Interviewer: How does a small protein grip a surface where a floppy-looking, acid-rich loop runs alongside hydrophobic side chains? That is the problem posed by this site on a bacterial tRNA adenosine deaminase-associated protein.

The target sequence is: MTASGTAIESVDFALAAYREEGVWQVAELTPDHATDVETLSAALRRFPGDGGAVGLVAVDEDFFVVVRVAGARTRVMLSDVTAATEWELAAVVVEHLGLPPVDDDDEPEPAGDLELLSDLGVDAMDLAAILDDDELYPDEMLSEIARGLGFGDLFDDVVGLTSA

The starting minibinder, 81 residues long, is: SRRNFPTLEYEKYGISATAFVSSDGRYLALRVERYVDGESITIGYRLYKIDDMSDEEVRRLMREAFEKKVKKYEAYYAAQQ

Structure prediction before any mutation:
């Protein structure tokens, strides 16, 4: 019996961000696109953009995944490996990265290619600092990442972090 | 001048731990990576406040974090045999 992936309803949002002529654009993806790395990557490859497209997926206020596609290259990070004990997307990313299965002794640490946004102005140290802030939820962490990339206000509008 | 700490390595599984000290000297980012087939990925990345720690205390912190990751991989590969 296959373990059922939870729930499209657990995905808070899935977005594609890409640049055209130096201007960031954000498009919503359907939660179906957030089922695994391959499906998300295929969806991202449909967007035009200089330097490829970046997928931002947040799940149940618990964790997020960033996927970047550029040409044939796919780069992936997971914000919290311990999410793999509860969430199918996180477990798929852990497996995609070739990591041992996660258990109770693992700490809530990021994993993957933390340099995937470095050429866009957000390096691995920037990501680590954002992720270490205990006061931020995943959407707020992604907002800080988007701000570092140059589209924080647009991100906030799309996900609903902006006050009217 | 900045505090610096040597990289820890475990060649059998391609695991290394690299320290990056913040410019103000108050934080250490410890990145644990695994190198396989010409690629490396992060398998742990934690910030530690080190402004009140001696260099020996920081080295102990680094070694403990590193050895925990190595032990995880040793247990995983032992279970596959």

Designer: The site spans the target's loop from G98 to E115, with helical residues such as M125 and A128 nearby. The binder faces it with a sheet and a helix. All structures and changes in binding here come from computer prediction, not laboratory measurement.

Interviewer: The first candidate has L47→N, on the binder's fourth strand. What happens?

Designer: Predicted affinity is essentially unchanged. The leucine rests against the target's A129 and D132, while the polar asparagine touches A128 in a shifted pose. The backbone hydrogen bond to target G112 passes from binder T42 to I43, and binder R46 gains a salt bridge to E109. Gains may offset losses, and the starting design remains the parent.

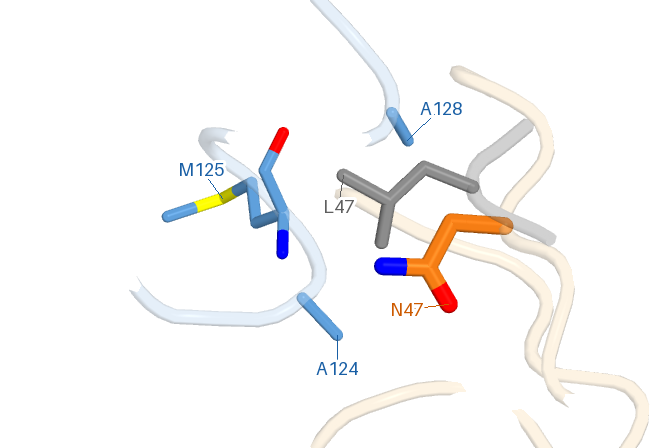
L47→N near target A124, M125 and A128, with the old binder overlaid on the new pose, the old side chain gray, the new one orange and target residues blue. In every panel, a dashed line is a polar contact in that particular model; only those that persist from model to model count as bonds in the text.

Interviewer: What about I41→Y, on the same strand?

Designer: It comes out behind in the prediction. Isoleucine nestles against the target's L97, L99 and G112, but tyrosine reaches only L97. A long, flat ring probably fits this spot less well than a compact, branched side chain.

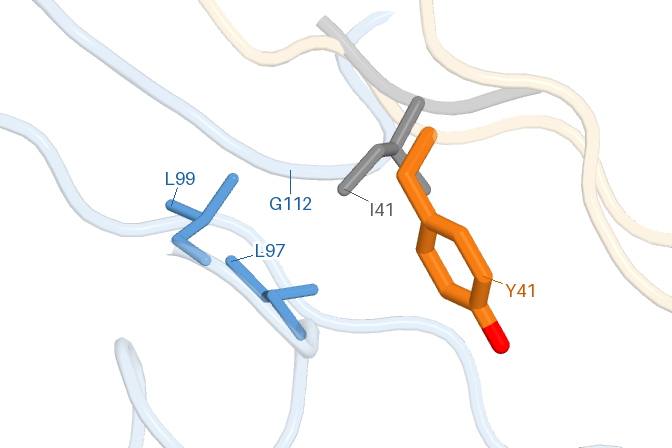
I41→Y with target L97, L99 and G112.

Interviewer: And R2→P in a binder loop, with Y76→W on its helix?

Designer: Predicted affinity increases, and this candidate becomes the parent. Position 2 has no lasting target contact either way. Tyrosine 76 lies against the target's P100 and P101, and the larger tryptophan covers L99 too. Binder R34 also gains a hydrogen bond to the backbone of target G98. Aromatic rings stack well on prolines, so tryptophan is the likelier cause, though neither substitution appears alone.

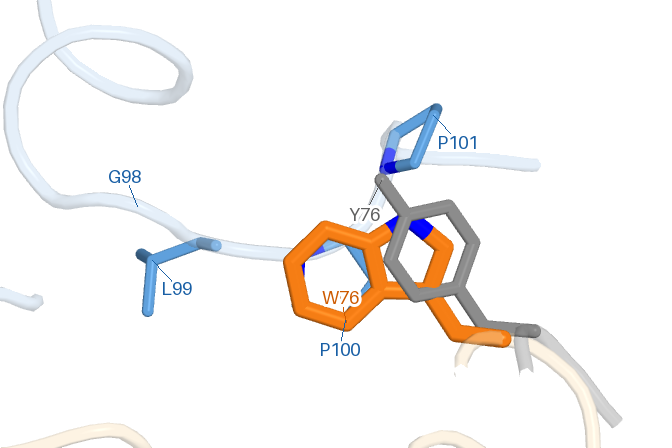
Y76→W with target G98, L99, P100 and P101.

Interviewer: How does R31→I in the third strand fare with K69→A in the helix?

Designer: The pair scores below the parent. Binder R31 forms a salt bridge with target E115, and K69 with E109, while neither replacement keeps a steady contact. Binder R46 picks up a bridge to E109, but R34 loses its bond to G98. Removing positive charge opposite an acidic loop plausibly explains the decline.

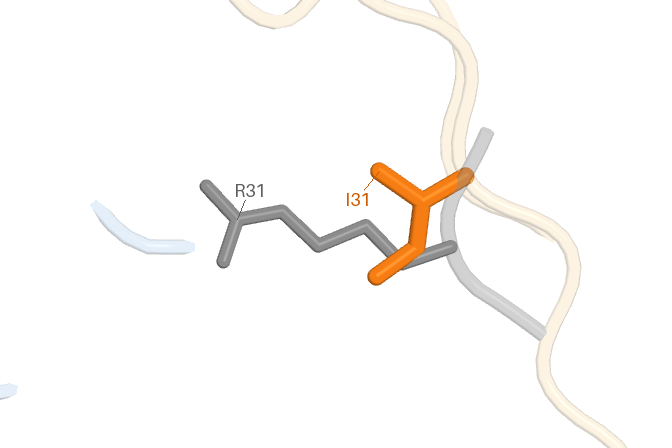
R31→I, with the old binder overlaid on the new pose and no target residue near enough to draw.

Interviewer: Take R34→E, also in the third strand, with K72→A in the helix.

Designer: Predicted affinity decreases sharply. In the parent, R34 bonds to the target's G98 backbone. K72 lies along P100, hydrogen-bonds to the P101 backbone and forms salt bridges with D103 and D106. Neither replacement can supply those polar interactions. The candidate has no reliable docked arrangement, so that explanation is an inference from the parent.

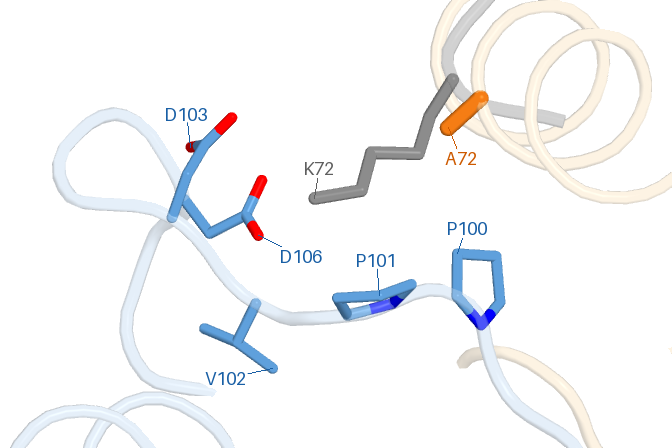
K72→A with target P100, P101, V102, D103 and D106.

Interviewer: What do S1→Q at the binder's tip and T42→S in the fourth strand do?

Designer: They are predicted to diminish binding. Position 1 makes no steady contact in either form. Serine 42, like threonine, keeps the backbone hydrogen bond to target G112 and touches L114, so the contacts don't explain the drop. Threonine generally favors strands more than serine does, which might matter.

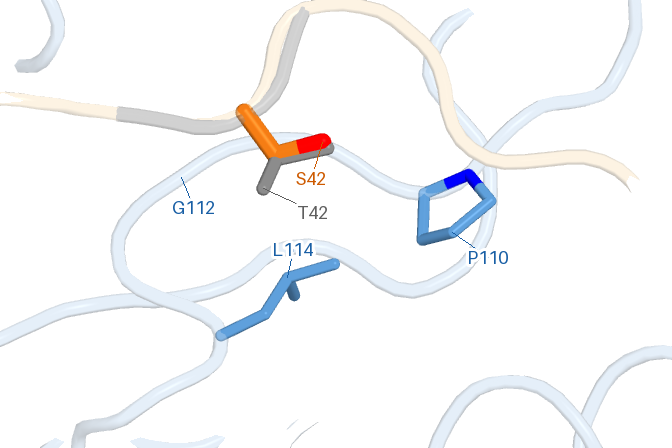
T42→S with target P110, G112 and L114.

Interviewer: Next is R46→Y in that strand, with K68→E in the helix.

Designer: This candidate comes out far behind in the prediction. In the parent, both residues form salt bridges with target E107. R46 also leans on E109, and K68 bonds to the D105 backbone. The new complex is too uncertain to read, but removing both positive charges and adding a negative one presumably suits this acidic stretch poorly.

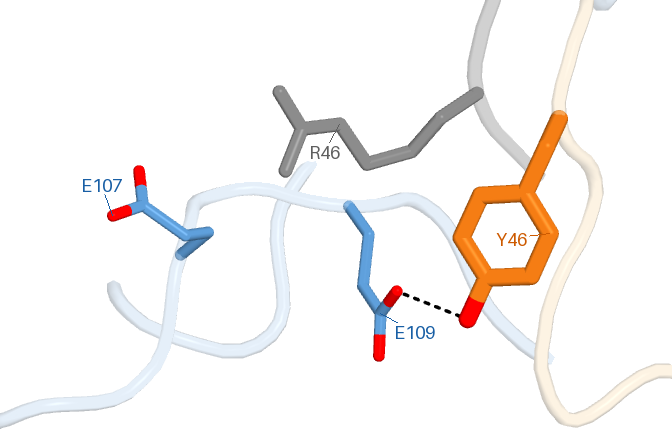
R46→Y with target E107 and E109.

Interviewer: Suppose the helix takes K72→F and Y73→W.

Designer: Predicted affinity is much lower, and the model cannot place the binder with any assurance. Both original residues touch target P100. Rings could do that too, but phenylalanine has nothing to offer D103, D106 or the P101 backbone. Tryptophan's bulk at 73 may also contribute.

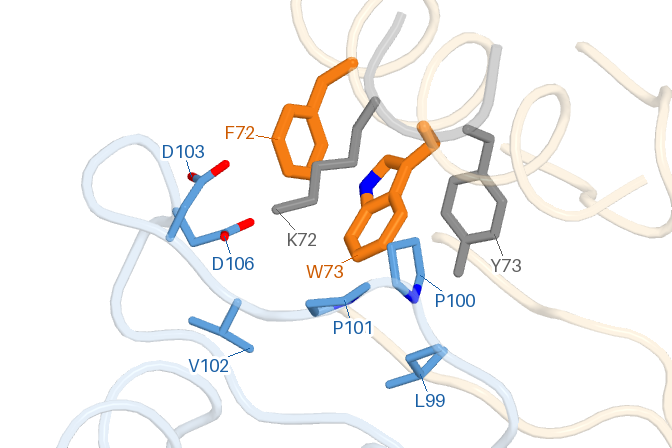
K72→F and Y73→W overlaid on the parent's pose, with target L99, P100, P101, V102, D103 and D106.

Interviewer: And R46→Y combined with K72→Q?

Designer: That scores far below the parent. Tyrosine 46 hydrogen-bonds to target E109 but gives up the salt bridge to E107, and glutamine 72 holds none of the lysine's contacts. Binder K68 also lets go of D105 and E107, and binder Y45 loses its backbone bond to E109. Neutral polar groups seem unable to replace this pair of charges.

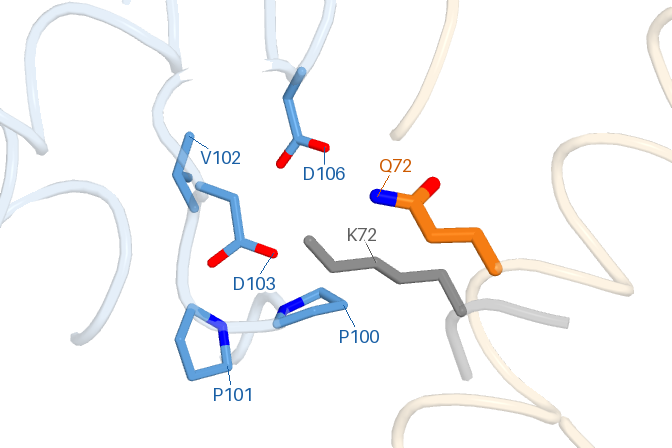
K72→Q with target P100, P101, V102, D103 and D106.

Interviewer: What does K69→E do by itself?

Designer: Predicted affinity decreases steeply. The salt bridge to target E109 disappears, and the glutamate finds no stable partner. Binder Y45's backbone bond to E109 goes too, as does T42's contact with L114. This single substitution isolates position 69, and suggests that its positive charge helps hold the loop against the binder's strand.

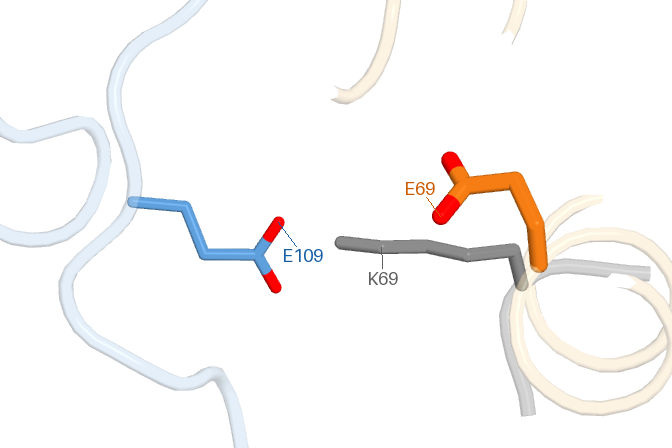
K69→E with target E109.

Interviewer: How about I41→E together with W76→R?

Designer: Predicted affinity is lower. Both original residues touch target L99, with I41 also on L97 and G112, and W76 on P100 and P101. Glutamate 41 has no steady contact, and the binder docks differently, with arginine 76 bridging to target E61, D139 and E140 and resting on Y137. Those new salt bridges apparently don't compensate for the lost hydrophobic fit.

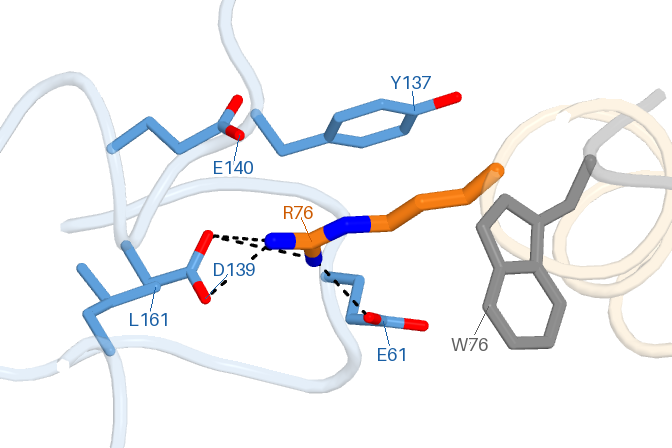
W76→R near target E61, Y137, D139, E140 and L161, with the old binder overlaid on the new pose.

Interviewer: Consider F20→Y in the second strand, with D52→E in a loop.

Designer: This pair is predicted to boost binding greatly, and the candidate becomes the parent. Tyrosine sits against target M125 just as phenylalanine does, a common pairing of aromatic ring and methionine. Neither acid at 52 has a steady target contact. The contacts don't account for the gain, and neither substitution can claim it alone.

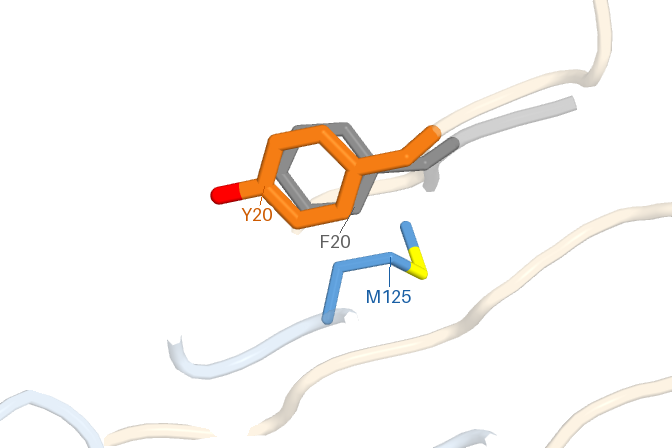
F20→Y with target M125.

Interviewer: What follows from I43→V in the fourth strand and K72→E in the helix?

Designer: The candidate falls far behind in the prediction. Isoleucine 43 only grazes the target, whereas valine touches L99 and makes a backbone hydrogen bond with G112. However, binder I41 loses those same partners, and A29 leaves M125. Glutamate 72 gives up the lysine's contacts and puts negative charge near target D106. Every candidate lacking K72 has a much lower predicted affinity, which points to that lysine, although each carries a second substitution.

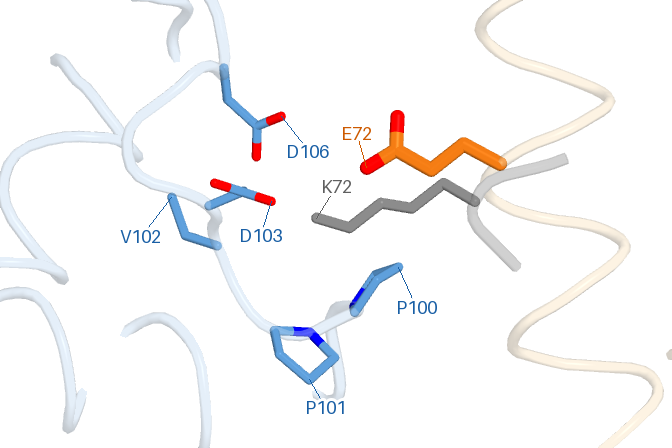
K72→E with target P100, P101, V102, D103 and D106.

Interviewer: And A29→I with R46→A, both in the sheet?

Designer: Predicted affinity decreases heavily, and no dependable binding geometry emerges. In the parent, the small A29 meets target M125, where isoleucine might be crowded. Alanine 46 cannot form arginine's salt bridge to E107. That loss is shared with the R46→Y candidates, but here too the substitutions can't be separated.

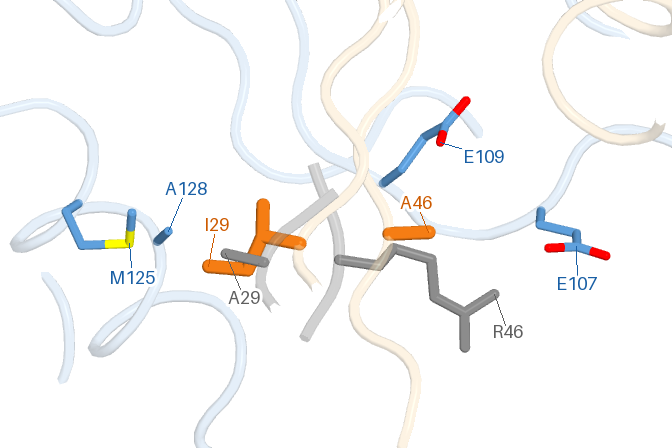
A29→I and R46→A with target E107, E109, M125 and A128.

Interviewer: What about L47→I?

Designer: It scores above the parent and is carried forward. In this parent, leucine touches the target's A128 and D132, while isoleucine touches A129 and D132. Its branching near the backbone suits a strand and may seat it better against the target's helix. Since asparagine makes little difference in the starting design, shape may matter more here than hydrophobicity alone.

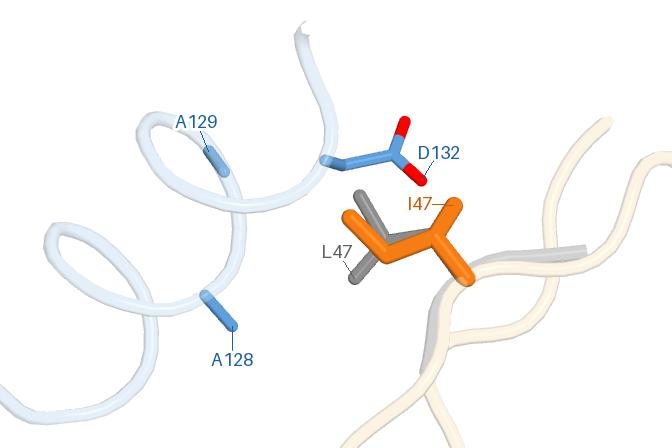
L47→I with target A128, A129 and D132.

Interviewer: Which design is best overall?

Designer: That last candidate, which carries R2→P, F20→Y, L47→I, D52→E and Y76→W. Its predicted affinity is far higher than the starting design's, and its interface is modelled with confidence.

Its sequence is: SPRNFPTLEYEKYGISATAYVSSDGRYLALRVERYVDGESITIGYRIYKIDEMSDEEVRRLMREAFEKKVKKYEAWYAAQQ

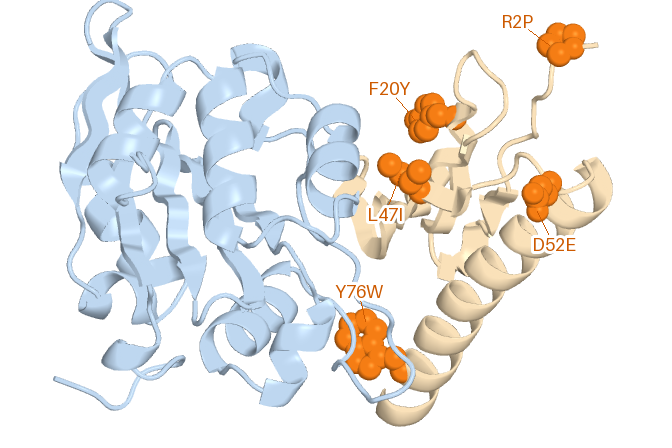
The whole final complex, with the target pale blue, the binder pale orange and side chains that differ from the start shown as orange spheres.

Interviewer: So what does this target want from a binder?

Designer: The predictions favor positive side chains along its acidic loop: binder K72 at D103 and D106, R46 and K68 at E107, K69 at E109, and R31 at E115. Only position 69 is tested alone. Binder T42 and Y45 add backbone-level attachment at G112 and E109.

They also favor well-fitted packing around those charges: branched I41 at target L99, aromatic Y73 and W76 over the prolines, Y20 and small A29 at M125, and I47 against A129 and D132. They argue against neutralizing or reversing the positive charges, placing tyrosine at 41, or making 41 and 76 charged together.